Client: A phenylalanine sits on a loop beside the strands of my site, on the DUF2147 domain-containing protein from Aureimonas endophytica.

The target sequence is: MAAPPKPADETVDGGAIARPCEVTMTRRLLAVLLAVSALGHPAAAAEPILGDWLIPNGEIATAKACGPSFCIIAASGKYKGRQVARVSGTAPLYLGEVIDPTTGKSYEGSAKVEGASLTLKGCAFKIVCRSHVWKRR

My starting minibinder is: MLRRLIREVRRNERMFRRRVRNGREEMSRAEQELTMEIIRLARRMIRELRRQGGRNQEIDDQVQFLFWLLGL

The two are predicted to dock like this:
């Protein structure tokens, strides 16, 4: 006569111990990933200059944080990878410099972000200024 | 010569900015033509400075910067 099989403790402990630990580790890893995402959320939303911008000539420029400033990098075209601006401050008007990617020289400039538009202004001879409107990609 | 060029550009830019405020903010054909005239004047100034035996790399660099700006 076989004794009644009562694997209640073994079944619960064996399955529960192995699987709950994996589930717990998975939930903790997901929570850490969500916390990291939340940590980035407020800063990214507060700085509307950040992101990709479509230039009227069809090229893309990317604005990203660079220390206390925002650097604008050519993301496509002949000057891909070269910095074209460094500005600082807060929306809507960022003040700083426009950088000629051909020479590396910097000139007085600004970036004004209004909705989905970025107006980049650069000045030669301190007073010969040109503005171009970029659209958020 | 450079100081004179700067004065003339400032005068024209003030008048130009006033017209833009009263109208569209986009660059019109007239704005493009004015910008090209300013660049032509700056190139003339560079040639005169070089003819007089001086080189001014700073002027050359700023003219190049205007060319790059116009291509945006």
């Amino acid at each position: 006569m076989a004794a009644p099989p009562k694997p209640a403790d073994e079944t619960v402990d064996g399955g529960a111990i192995a699987r709950p630990c994996e589930v717990t580790m998975t939930r903790r890893l997901l929570a850490v990933l969500l916390a990291v995402s939340a940590l980035g959320h407020p800063a990214a939303a507060a700085e509307p200059i950040l992101g990709d911008w479509l230039i009227p000539n069809g090229e893309i420029a990317t604005a990203k944080a660079c220390g206390p400033s925002f650097c604008i990098i050519a993301a496509s075209g002949k000057y891909k990878g070269r910095q074209v601006a460094r500005v600082s401050g807060t929306a809507p008007l960022y003040l700083g410099e426009v950088i000629d990617p051909t020479t590396g020289k910097s000139y007085e400039g600004s970036a004004k972000v209004e909705g989905a538009s970025l107006t980049l202004k650069g000045c030669a001879f301190k007073i010969v200024c040109r503005s171009h409107v970029w659209k958020r990609r | 010569m450079l100081r004179r060029l700067i004065r003339e550009v400032r005068r024209n830019e003030r008048m130009f900015r006033r017209r833009v405020r009263n109208g569209r903010e986009e660059m019109s054909r007239a704005e493009q033509e004015l910008t090209m005239e300013i660049i032509r004047l700056a190139r003339r100034m560079i040639r005169e400075l070089r003819r007089q035996g001086g080189r001014n790399q700073e002027i050359d660099d700023q003219v190049q910067f205007l060319f790059w700006l116009l291509g945006l």

How do they meet?

Consultant: All structures here are computed, and every verdict on binding is a prediction from the modeled interface, not a measurement. Your phenylalanine is the target's Phe125, met by Gln62 of the binder's third helix. That helix also lays Phe65, Trp68 and Leu69 against the target's strands.

Client: What does Arg17→Gln do in the binder's first helix?

Consultant: Arg17 has no lasting contact with the target, yet the mutation brings a large predicted gain and becomes the running best. Gln17 only grazes target Ser131, while binder Ile6 now meets target Phe125 and Val128, and binder Arg10 meets Val128. Removing a long, positive side chain may let the helix settle closer.

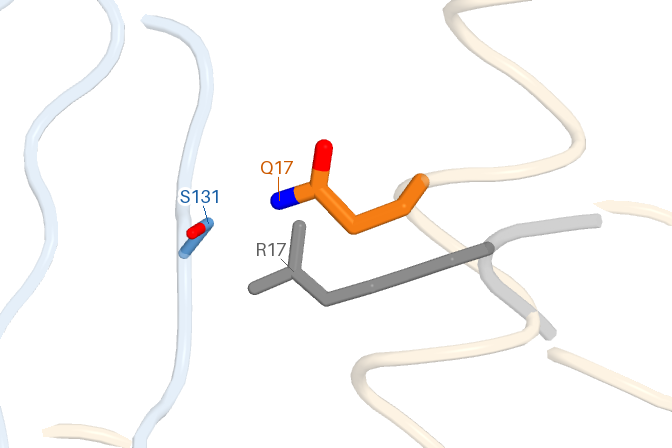
Arg17→Gln near target Ser131, with the old side chain gray, the new one orange and target residues blue. The close-ups each come from a single predicted structure, whose polar contacts are dashed; a bond that most other predictions lack is treated as absent in the text.

Client: And Leu72→Ala, at the binder's tip?

Consultant: Leu72 rests against target Ile55 and His132, and forms a backbone hydrogen bond with target Asn57. The variant is predicted to bind more weakly. Alanine merely brushes the target's Ile55, Pro56, His132 and Trp134, and the hydrogen bond disappears. A methyl group seems too short to anchor this end.

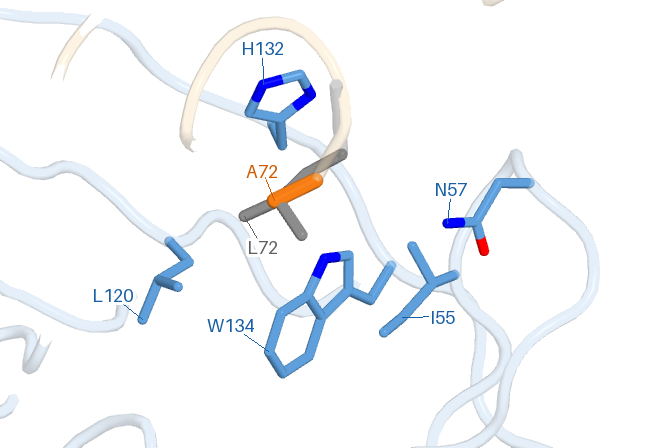
Leu72→Ala with target Ile55, Asn57, Leu120, His132 and Trp134.

Client: What about Phe65→Val/Gly71→Met?

Consultant: Phe65 covers target Val98, Asp100, Tyr107, Gly122, Cys123 and Ala124, with a backbone hydrogen bond to Asp100. Gly71 has one to target Asn57. The predicted loss is large, and the binder has no reliable placement. Valine may leave a gap, or methionine may hinder a backbone shape that glycine allows; the pair cannot tell us which.

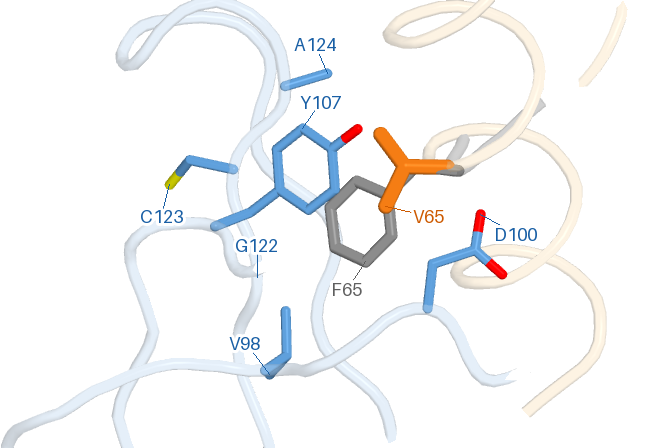
Phe65→Val with target Val98, Asp100, Tyr107, Gly122, Cys123 and Ala124.

Client: How does Val9→Ile/Phe65→Leu fare?

Consultant: Val9 touches target Val128, and Phe65 spans that broad patch. This variant is predicted to bind much more weakly. Ile9 keeps its contact, but Leu65 reaches only target Tyr107 and Ala124, and the binder shifts. Leucine probably cannot replace the ring's flat surface, though Ile9 may contribute too.

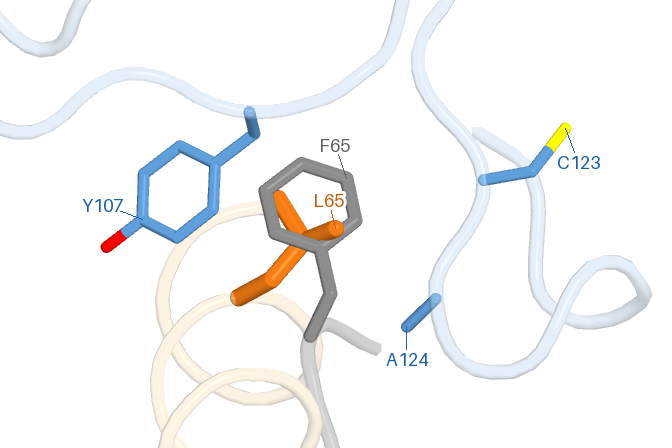
Phe65→Leu with target Tyr107, Cys123 and Ala124, the old binder overlaid on the new pose.

Client: Suppose we take Glu13→Tyr/Leu72→Phe.

Consultant: Glu13 lies against target Cys129 and Arg130, and hydrogen-bonds to both the backbone and side chain of target Ser131. Leu72 holds the tip at target Ile55 and His132. A large predicted loss follows, with no trustworthy pose. Tyrosine may disrupt those hydrogen bonds, or either new ring may crowd its surroundings.

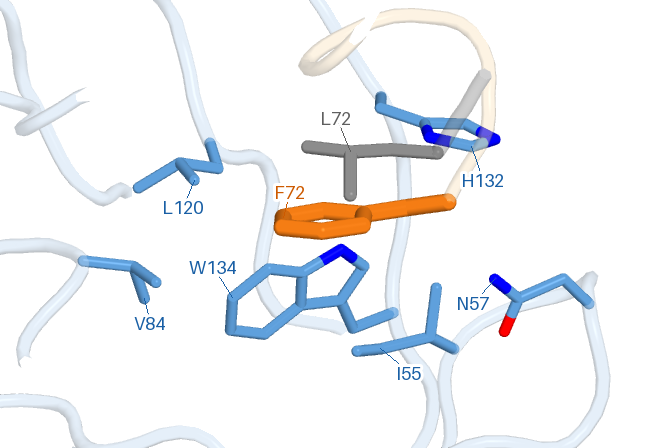
Leu72→Phe with target Ile55, Asn57, Val84, Leu120, His132 and Trp134.

Client: What happens with Phe16→Met/Leu69→Phe?

Consultant: Phe16 sits on target Thr119, Ser131 and Val133. Leu69 touches target Gly122 and Arg130, with a backbone hydrogen bond to His132. Together they give a large predicted loss. Met16 only skims Ser131 and Val133, while Phe69 adds target Val98, Leu120 and Lys121 but leaves Arg130. Those additions may not repay the weaker packing at position 16, or the larger ring may displace the binder.

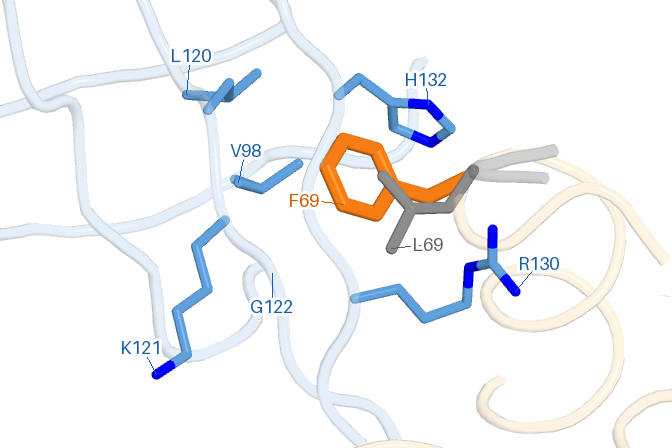
Leu69→Phe with target Val98, Leu120, Lys121, Gly122, Arg130 and His132.

Client: And Gln62→Glu/Leu66→Phe?

Consultant: Gln62 contacts target Tyr107 and Phe125, hydrogen-bonding to the backbone of Phe125. Leu66 meets target Ala124 and Val128. The variant is predicted to bind far more weakly, and its position is uncertain. Glutamate lacks the amide that can donate a hydrogen bond, and phenylalanine may be too bulky here. Either could be responsible.

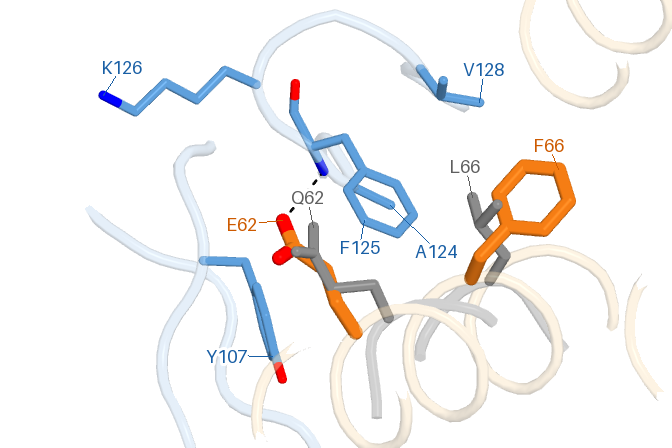
Gln62→Glu/Leu66→Phe with target Tyr107, Ala124, Phe125, Lys126 and Val128.

Client: What of Gln62→Asn/Leu72→Met?

Consultant: These replace the glutamine bonded to target Phe125 and the leucine beside target Ile55 and His132. The variant is predicted to bind more tightly, so both mutations join Gln17 in the running best. Asn62 keeps the hydrogen bond and trades target Tyr107 for Ala124. Met72 keeps the leucine's contacts and adds target Leu120 and Trp134. A retained amide and a longer, flexible hydrophobic chain both plausibly fit, but neither earns the credit alone.

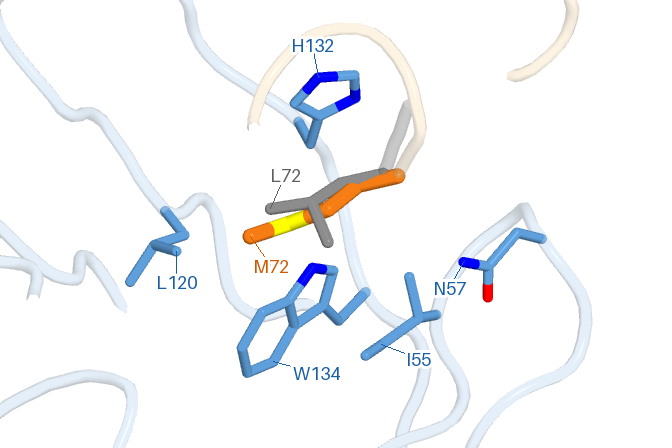
Leu72→Met with target Ile55, Asn57, Leu120, His132 and Trp134.

Client: How about Glu13→Tyr/Ile59→Met?

Consultant: Glu13 still bonds to target Ser131, and Ile59 leans on target Phe125. The result is a large predicted loss, without a dependable pose. Tyr13 has now accompanied this outcome with different partners, which casts suspicion on it without isolating it.

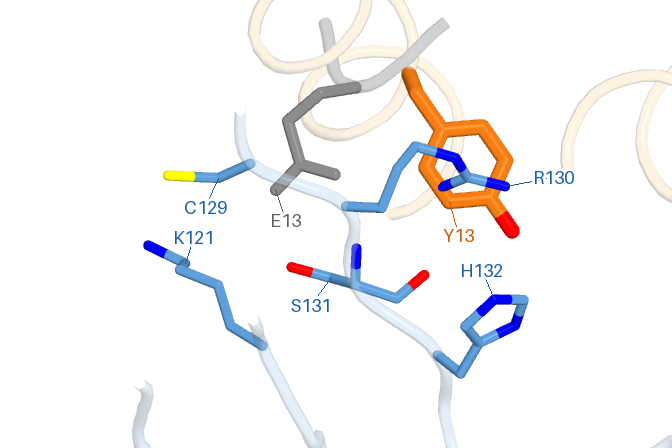
Glu13→Tyr with target Lys121, Cys129, Arg130, Ser131 and His132, the variant overlaid on the earlier pose.

Client: What does Arg10→Met/Val20→Ile change?

Consultant: Neither residue holds a steady target contact in the running best. Even so, the variant is predicted to bind much more weakly. The new side chains make none either, so local contacts don't explain it. Elsewhere, binder Leu2 leaves target Phe125, and binder Ile6 and Val9 leave target Val128, suggesting that the first helix sits differently.

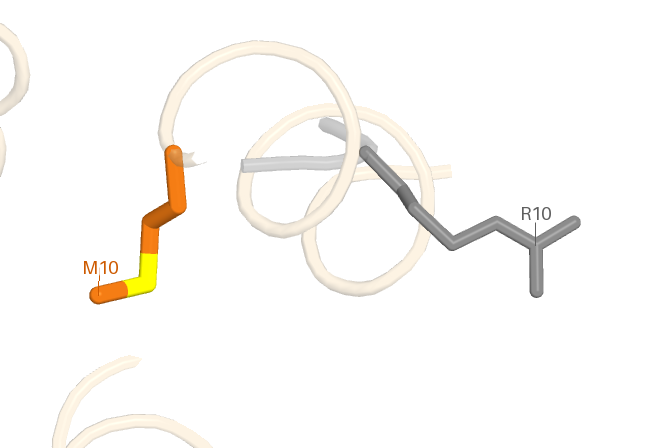
Arg10→Met, with the old binder overlaid on the new pose and no target residue near enough to draw.

Client: And Phe65→Ser by itself?

Consultant: It removes the ring lying between target Val98, Tyr107 and Ala124. The predicted loss is large. The binder adopts a different pose, where Ser65 hydrogen-bonds to target Lys105 and Tyr107 and touches Phe125. This single mutation suggests that small polar contacts cannot replace broad aromatic packing here.

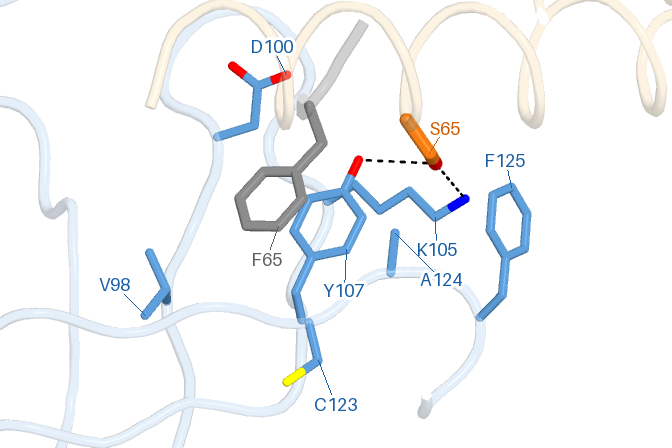
Phe65→Ser with target Val98, Asp100, Lys105, Tyr107, Cys123, Ala124 and Phe125.

Client: Where does Asp60→Leu/Leu70→Phe lead?

Consultant: Asp60 has no regular partner on the target, while Leu70 touches target Arg130. There is a predicted gain, and the running best takes on both mutations. Leu60 also stays clear of the target, and Phe70 keeps the Arg130 contact. An aromatic face can pair well with arginine's charged group, and leucine favors helices more than aspartate does, but the contacts don't establish either explanation.

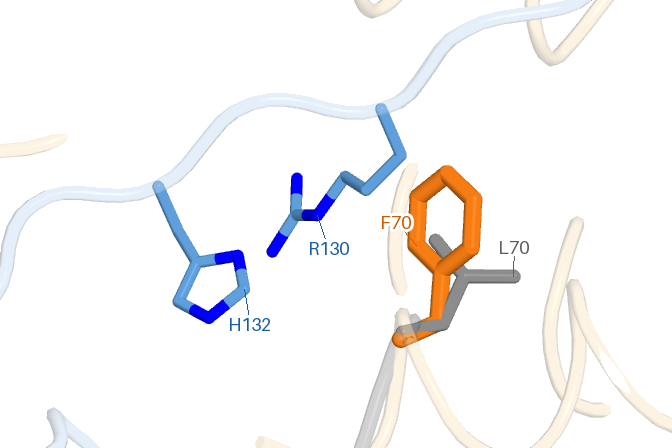
Leu70→Phe with target Arg130 and His132.

Client: What about Trp68→Ile/Leu69→Gly?

Consultant: Trp68 covers target Val84, Val98, Asp100 and Pro101, and Leu69 meets target Gly122 and Arg130. This pair is predicted to bind far more weakly. Ile68 has no stable contact, Gly69 just brushes target Ile99, Asp100 and Pro101, and the binder shifts. Losing so much hydrophobic surface is the likely cause, and glycine may also loosen the helix.

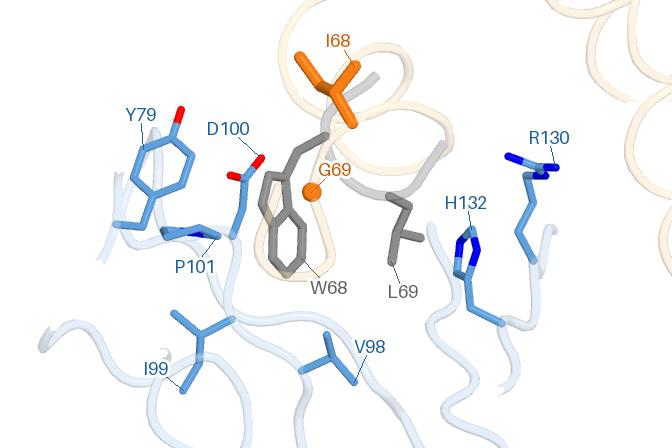
Trp68→Ile/Leu69→Gly with target Tyr79, Val98, Ile99, Asp100, Pro101, Arg130 and His132.

Client: How does Glu13→Thr/Val63→Thr compare?

Consultant: Glu13 supplies the hydrogen bonds to target Ser131, whereas Val63 hardly reaches target Phe125. The variant shows a large predicted loss. Thr63 makes the same faint contact, but Thr13 has no persistent one, and binder Leu2, Ile6 and Val9 lose contacts too. Threonine is probably too short to reach the strand.

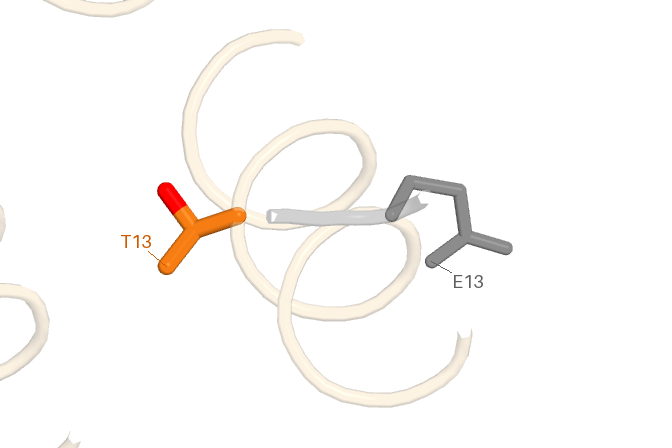
Glu13→Thr, with the old binder overlaid on the new pose and no target residue close enough to show.

Client: And Glu13→Ala/Phe70→Ile?

Consultant: Both original residues touch target Arg130, and Glu13 also bonds to Ser131. Here the predicted loss is again large. Ala13 has no steady contact, Ile70 only grazes target His132, and the same first-helix contacts vanish. Every replacement of Glu13 comes with another mutation, but the pattern suggests that its reach and hydrogen bonding help hold that helix in place.

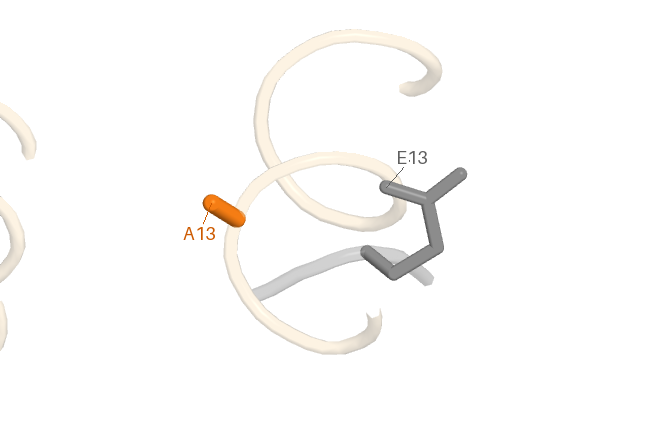
Glu13→Ala, with the old binder overlaid on the new pose and no target residue within drawing range.

Client: What comes of Gln64→Arg/Leu66→Thr?

Consultant: Gln64 lightly touches target Asp100, Thr102 and Thr103, and Leu66 rests on target Ala124. The variant is predicted to bind much more weakly. Arg64 only skims Asp100, with no salt bridge, and Thr66 scarcely meets Ala124. Binder Phe65 also loses its hydrogen bond to Asp100. One or both mutations may unseat the helix around that ring.

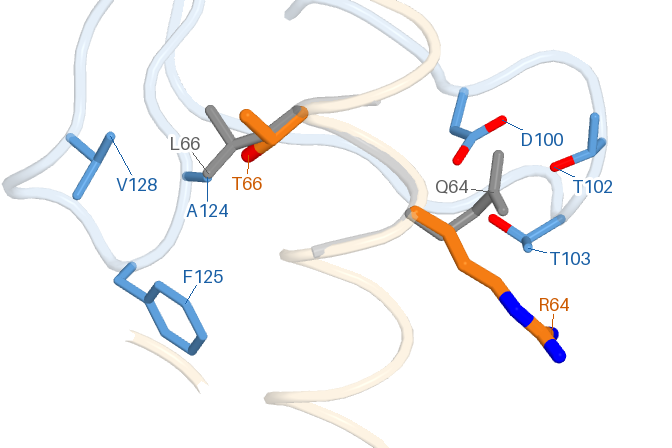
Gln64→Arg/Leu66→Thr with target Asp100, Thr102, Thr103, Ala124, Phe125 and Val128.

Client: Which design comes out best overall?

Consultant: The one carrying Arg17→Gln/Asp60→Leu/Gln62→Asn/Leu70→Phe/Leu72→Met. It shows a large predicted gain over the start, with a confidently modeled interface.

Its sequence is: MLRRLIREVRRNERMFQRRVRNGREEMSRAEQELTMEIIRLARRMIRELRRQGGRNQEILDNVQFLFWLFGM

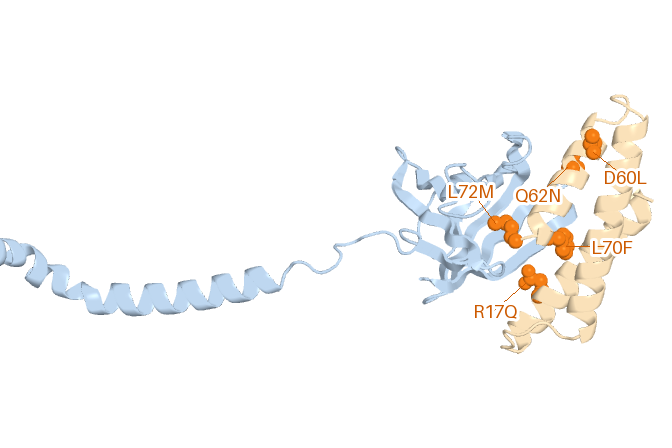
The final complex, with the target pale blue, the binder pale orange and side chains that differ from the start as orange spheres.

Client: So what does this target want from a binder?

Consultant: The predictions favor a hydrophobic face on the third helix: Phe65 across target Val98, Tyr107 and Gly122 to Ala124, Trp68 over target Val84 and Pro101, and leucines at 66 and 69. At the tip, they favor a long hydrophobic chain such as Met72 near target Ile55 and Trp134.

Around that face, they favor an amide at binder position 62 for the backbone of target Phe125, Glu13 for target Ser131, and aromatic rings at 16 and 70 against target Val133 and Arg130, respectively. These preferences, like those at 66, 68 and 69, rest on paired mutations. On the first helix, glutamine is preferred to arginine at 17, with Leu2, Ile6 and Val9 lying along target Phe125 and Val128.

The predictions argue against shrinking the side chains at 65, 68 or 72, and against replacing Glu13. They also advise care with residues that make no direct contact, since changing those can alter how a whole helix meets the target.